# Editing a nanobody against an anti-sigma factor antagonist

A tryptophan on a highly charged helix marks the binding site on this target, an anti-sigma factor antagonist from a Hydrogenedentes bacterium. All structures and binding effects here are predictions; no binder was made or tested.

Target: MSDKPLVSFDVRGAITVGQIEAGSVLDAMNVSQFGAQVGDYVKRNPGLRLLLDFGRVEYLSSAVLTELLRINQACKADGGDLKLCSLNKDIAKVFEITNLDKLFTIYSAPADEAVIKYARSLTIEAEETAWSHVQKDV

Starting nanobody: QVQLVESGGGLVQAEGSLRLSCLVSGDISSFDYMGWYRQAPGKQREFVARIMDEGDIKYADSVRGRFTISKDNSKKTLYLQMGSLQPEDTAVYYCRLIGPRDYWGQGTQVTVSS

Predicted structure:
């Protein structure tokens, strides 16, 4: 078993960036370790706002798509969220064909820009919640 | 500076329809949030509908199923299709765009007669 992590995590304000370090391939051979590393991090960090950076990933298998859905569910169950960035054209097409692009928020931008967009969405969502609590007809 | 110009408001009978437009002077692709708000006389401004990020759409409960938000990037326009209008929908409707900065339009009046 390799001592190198498949994902490295970097806390960027309210957003945590998970950079996938699995070389160019994320497939059935490493999906269990990938899922375990991300899952353990989500468990240790309630309400995690996770951005997975696919900048080093050249292709991935269907097993990884299933694992991403499981991670997404785990994040949302704990009041957090999962967003993706830096999908290459081939991977983005797989998400489109499978309609997974409708289940995930995917930034086409690199991680540094995607973090800014993610943080802005949190501010907007907080404002939306405040609108619901302050709005009165009395 | 970015300017937002709403149009398409007016007087309409109950159960009628209107389509609001919000024309953006500038590059619409830089905004992560595009939304509609409304304010009835004597009331606080309230959220109506928005598109956020790459297509995350949300509606206020009071308009869900009756209103449809959309955009056309080539025309630099945000739309609100309003159907099954009721007198309680009477308000000034504002568009709002958020990116690096937060922009509001000046509003368009919608009046629904019973």
């Amino acid at each position: 078993m390799s001592d190198k992590p498949l994902v490295s995590f970097d806390v960027r304000g309210a957003i945590t960036v998970g950079q996938i370090e699995a070389g160019s391939v994320l497939d059935a051979m490493n999906v269990s370790q990938f899922g375990a590393q991300v899952g353990d991090y989500v468990k240790r960090n309630p309400g995690l706002r996770l951005l997975l950076d696919f900048g080093r990933v050249e292709y991935l298998s269907s097993a990884v798509l299933t694992e991403l859905l499981r991670i997404n569910q785990a994040c949302k169950a704990d009041g957090g969220d999962l967003k993706l960035c830096s999908l290459n054209k081939d991977i983005a097409k797989v998400f489109e064909i499978t309609n997974l692009d409708k289940l995930f928020t995917i930034y086409s931008a690199p991680a540094d820009e995607a973090v800014i967009k993610y943080a802005r969405s949190l501010t907007i969502e907080a404002e939306e919640t405040a609108w619901s609590h302050v709005q009165k007809d009395v | 500076q970015v300017q937002l110009v709403e149009s398409g408001g007016g007087l309409v009978q109950a159960e009628g329809s209107l389509r609001l437009s919000c024309l953006v002077s500038g590059d619409i692709s830089s905004f992560d949030y595009m939304g509609w708000y409304r304010q009835a006389p004597g009331k606080q401004r309230e959220f109506v509908a928005r598109i956020m990020d790459e297509g995350d759409i949300k509606y206020a409960d009071s308009v869900r199923g009756r209103f449809t938000i959309s955009k056309d990037n080539s025309k630099k326009t945000l739309y609100l299709q309003m159907g099954s209008l009721q007198p309680e929908d009477t308000a000034v409707y504002y568009c709002r765009l958020i990116g690096p900065r937060d922009y509001w339009g000046q509003g368009t009046q919608v009046t629904v007669s019973s």

Numbering is sequential along each chain, not by an antibody scheme. The target helix presents basic K117 and R120, nonpolar I124, acidic E125, E127 and E128, and the tryptophan, W131. A neighboring loop carries T105, I106 and Y107. All edits are in the binder.

## Trial 1: R to Y at position 50

Under this edit, predicted binding is far worse, and the starting design remains the running best. The binder's R50, in CDR2, forms a salt bridge with target E128. Tyrosine cannot supply the positive charge, which may explain why the variant has no reliable placement on the target.

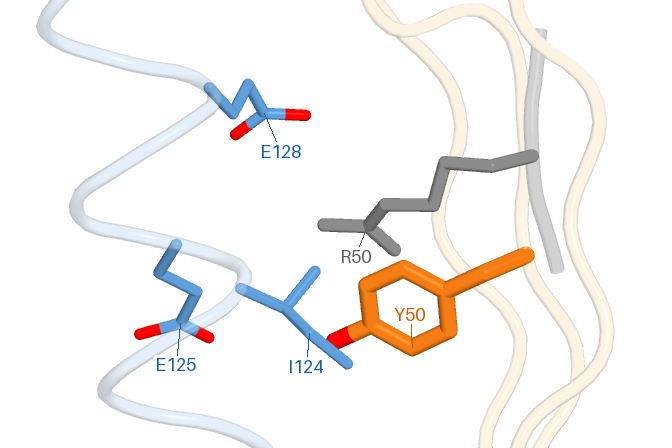
R to Y at position 50 near target I124, E125 and E128, with the old side chain gray, the new one orange and target residues blue. In every panel, a dashed line is a polar contact in that particular model; the text goes by what most predictions agree on, which may be fewer bonds.

## Trial 2: G to L at position 99

The leucine variant is dropped, as it is predicted to bind far worse. In CDR3, the backbone of G99 hydrogen-bonds to target R120. With leucine, no dependable complex emerges. A side chain may crowd this close approach or disfavor a loop shape that glycine allows.

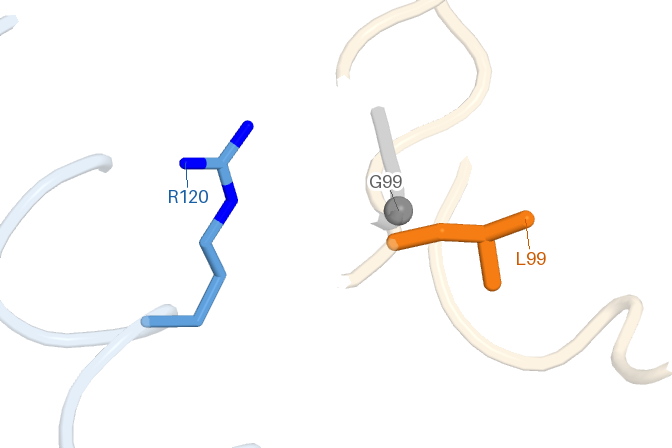
G to L at position 99, beside target R120.

## Trial 3: E to T at position 54

With threonine, predicted affinity goes up, and the variant becomes the running best. E54 in CDR2 only grazes target I106, whereas T54 packs against target T105 and Y107. A short, uncharged side chain seems to suit this loop. The binder's D53 also gains a salt bridge to target K117, and its D56 no longer sits close to the like-charged target E125.

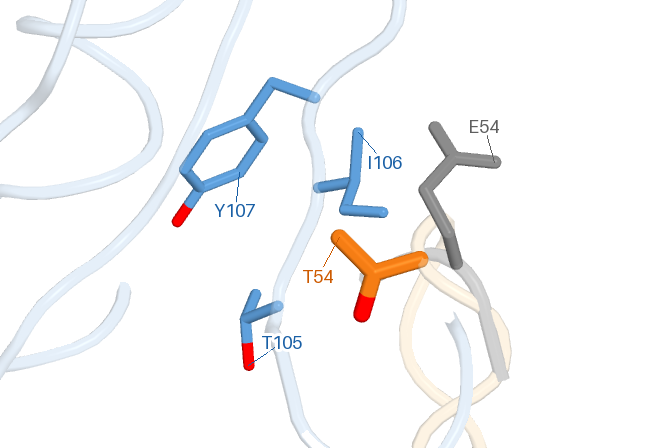
E to T at position 54, with target T105, I106 and Y107.

## Trial 4: D to G at position 32

Under this edit, modelled binding is far worse, so the aspartate stays. D32 in CDR1 forms salt bridges with both K117 and R120 of the target. Glycine removes the carboxylate, probably an anchor for this basic patch, and the binder's placement becomes uncertain.

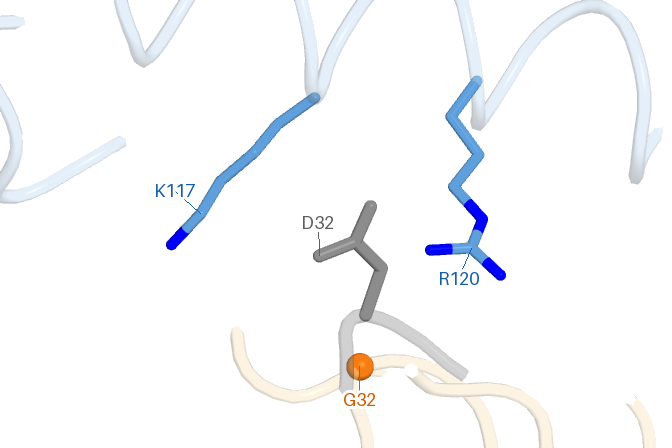
D to G at position 32, with target K117 and R120.

## Trial 5: M to E at position 52

The glutamate variant is predicted to bind better and is the new running best. M52 in CDR2 rests against target S121, while E52 holds no lasting contact. The benefit may be indirect: the binder's Y33 now packs against target R120 and S121 and hydrogen-bonds to the S121 backbone.

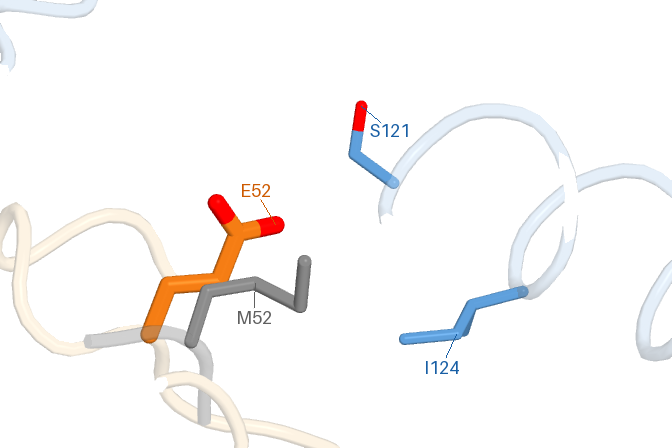
M to E at position 52, with target S121 and I124.

## Trial 6: G to H at position 99

With histidine, expected affinity goes down, and the edit is discarded. The CDR3 backbone bond to target R120 disappears, and H99 finds no stable replacement. The binder's Y33 also loses its contact with R120 and its bond to target S121. As with leucine, the loop appears to accommodate a side chain poorly.

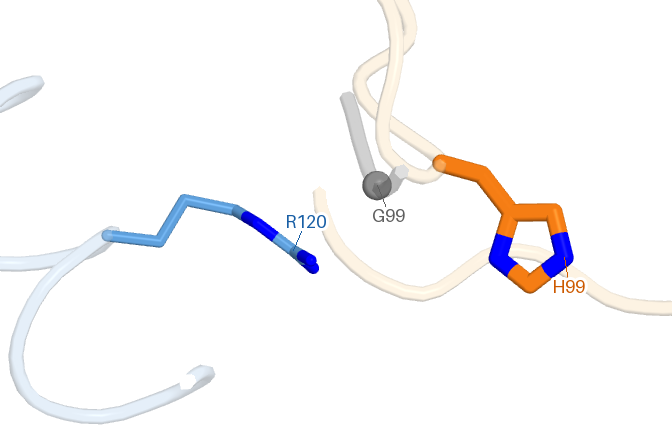
G to H at position 99, beside target R120.

## Trial 7: D to P at position 53 and G to V at position 99

Under these edits, predicted binding is worse, and neither is kept. In CDR2, P53 trades the aspartate's salt bridge with target K117 for packing against K117 and Y107. V99 lacks glycine's backbone bond to target R120, and the binder's D32 also loses its bridge to that arginine. Either edit could be responsible.

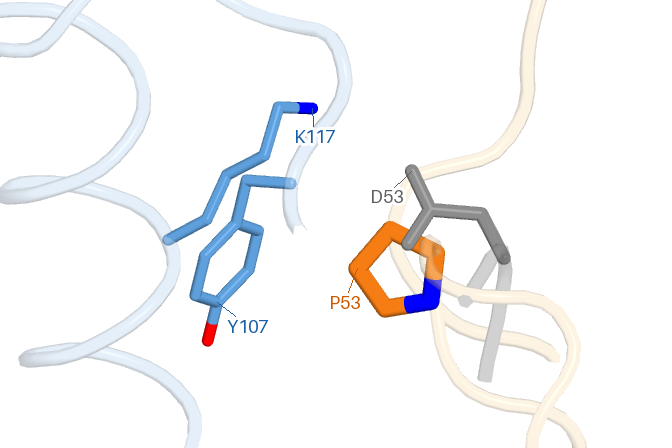
D to P at position 53, with target Y107 and K117.

## Trial 8: K to G at position 58 and G to T at position 99

This variant is dropped, with far worse predicted binding. K58 in CDR2 only brushes target E128 in the running best, and neither G58 nor T99 keeps a consistent contact. The binder shifts, its P100 takes over the backbone bond to target R120, and its Y33 loses contact with R120 and S121. The result fits a need for glycine at 99, although the lysine's loss may contribute.

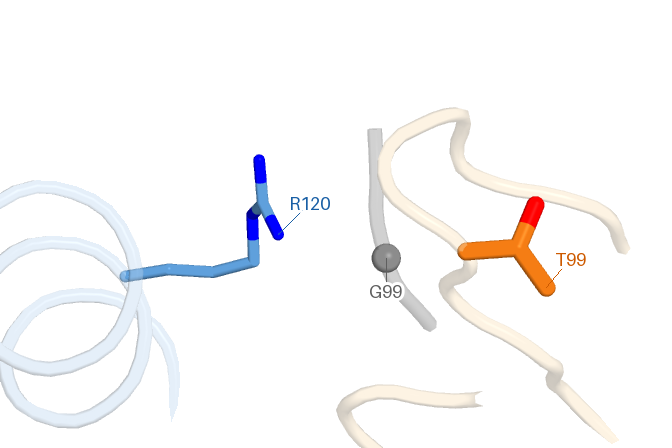
G to T at position 99, beside target R120.

## Trial 9: D to I at position 32 and R to G at position 96

With this pair, computed affinity falls sharply, and both edits are rejected. Binder D32 bridges to target K117 and R120, while R96 in CDR3 bridges to target E127. Both replacements are uncharged, and no trustworthy binding arrangement results. Lost charge pairing is a likely cause, but the two effects cannot be separated.

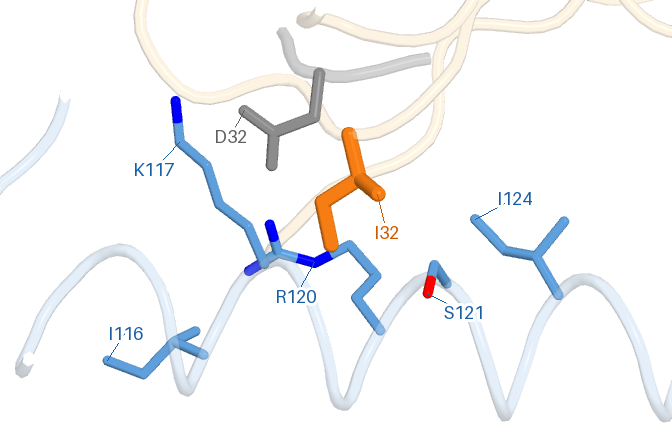
D to I at position 32, with the variant laid onto the earlier design's pose near target K117, R120, S121 and I124.

## Trial 10: D to M at position 53

Under this edit, predicted binding is worse, and the running best stands. Methionine gives up the CDR2 salt bridge to target K117 and settles on no other partner. With proline, this suggests that the lysine is better met by an acid than by a nonpolar group.

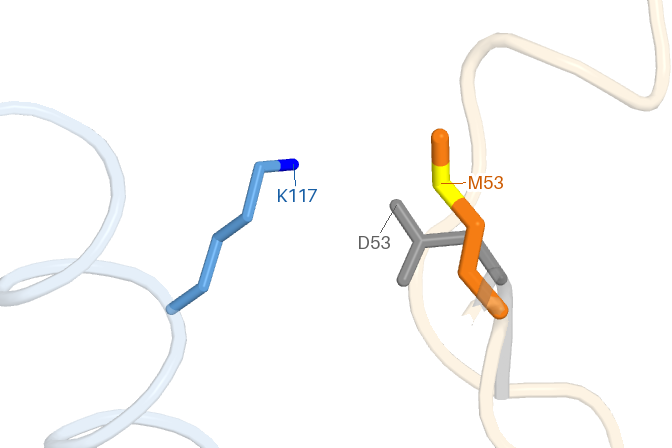
D to M at position 53, beside target K117.

## Trial 11: D to H at position 32

The histidine variant is expected to bind far worse and is dropped. H32 still lies against target K117 and R120, but both salt bridges are gone, and neighboring binder residue Y33 loses contact with target R120 and S121. Filling the space apparently cannot replace the negative charge.

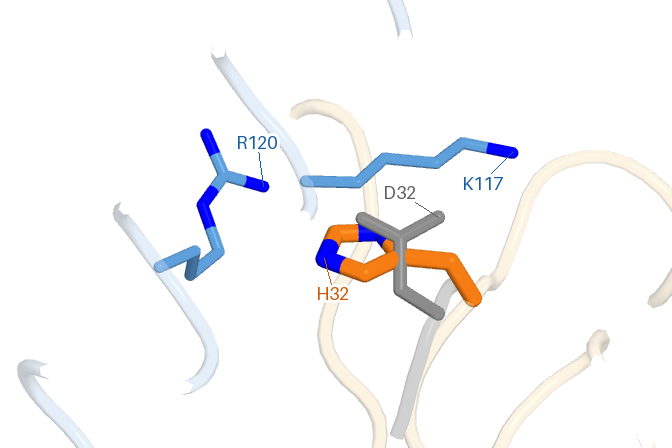
D to H at position 32, with target K117 and R120.

## Trial 12: R to W at position 96

With tryptophan, predicted affinity drops steeply, so the arginine stays. The CDR3 salt bridge to target E127 gives way to a glancing contact with target I124. The binder's framework residue Y37 also loses a hydrogen bond to target E128. A bulky, neutral ring seems ill suited to this acidic stretch.

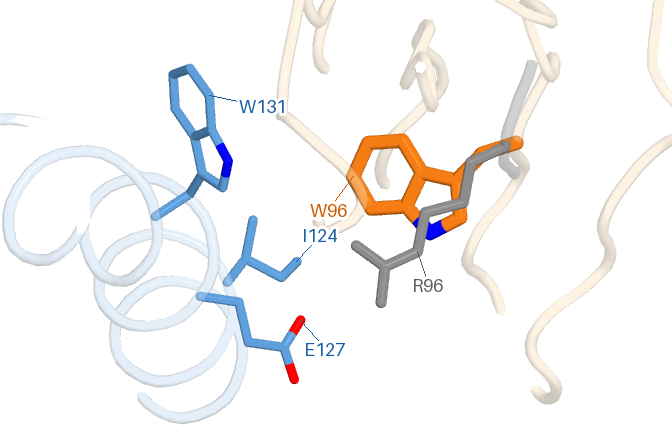
R to W at position 96, with target I124, E127 and W131.

## Trial 13: Y to T at position 33 and I to D at position 98

Under these edits, predicted binding is better, and both enter the running best. In CDR1, Y33 packs against target R120, S121 and I124 and hydrogen-bonds to the backbone of K117 and S121; T33 makes no persistent contact. In CDR3, I98 touches target R120 and I124, and D98 keeps only I124. Binder P100 now packs against R120, and Y37 against target E128. The contacts do not readily explain the gain, and neither edit can be credited alone.

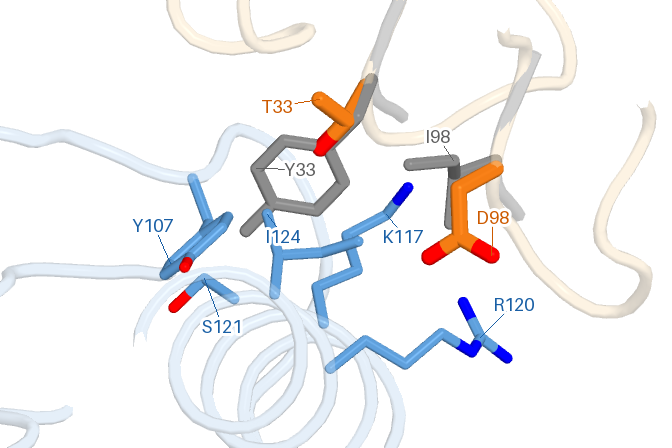
Y to T at position 33 and I to D at position 98, near target K117, R120, S121 and I124.

## Trial 14: T to V at position 54

The valine variant is predicted to bind worse and is set aside. Like threonine, V54 packs against target T105 and Y107, but it has a methyl in place of the hydroxyl. Despite new contacts elsewhere, target R120 loses its interactions with binder D32, G99 and P100. The hydroxyl may help position the binder indirectly.

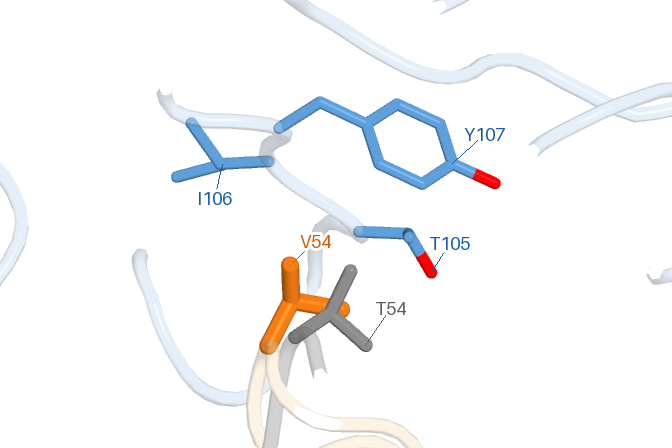
T to V at position 54, with target T105, I106 and Y107.

## Trial 15: R to K at position 96 and G to D at position 99

With these CDR3 edits, modelled affinity goes down, and neither is retained. K96 keeps the positive charge but not the salt bridge to target E127, and the binder's D102 now lies near that like-charged residue. D99 loses the backbone bond to target R120 without pairing with its charge. Arginine's reach and glycine's compactness may both matter, though their shares are unresolved.

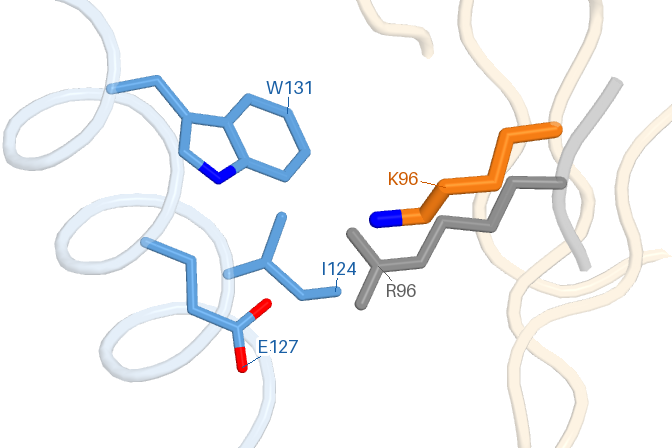
R to K at position 96, with target I124, E127 and W131.

## The final design

The best design overall comes from trial 13 and carries T33, E52, T54 and D98. It is predicted to bind far better than the start, with moderate confidence in the modelled interface.

Final nanobody: QVQLVESGGGLVQAEGSLRLSCLVSGDISSFDTMGWYRQAPGKQREFVARIEDTGDIKYADSVRGRFTISKDNSKKTLYLQMGSLQPEDTAVYYCRLDGPRDYWGQGTQVTVSS

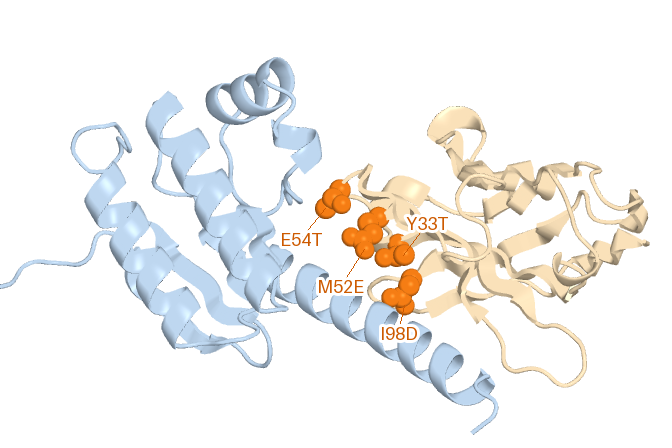
The final complex, with the target pale blue, the binder pale orange and side chains that differ from the start as orange spheres.

## What this target wants from a binder

The predictions favor matching the charges along the target helix. Acidic binder residues D32 and D53 meet the basic end, D32 pairing with both K117 and R120, and D53 with K117. At the acidic end, binder R50 pairs with E125 and E128, and R96 with E127.

They also favor glycine at binder position 99, whose backbone bonds to target R120, and a small, polar threonine at 54 against target T105 and Y107. Binder framework residues Y37, Q44 and W104 cover target W131, though no trial edits them. Positions 33 and 52 need no direct contact in the final model.

The changes to avoid, on these predictions, are removing the paired charges, placing a side chain at 99, and assuming that a similar shape, such as valine for threonine, will serve equally well.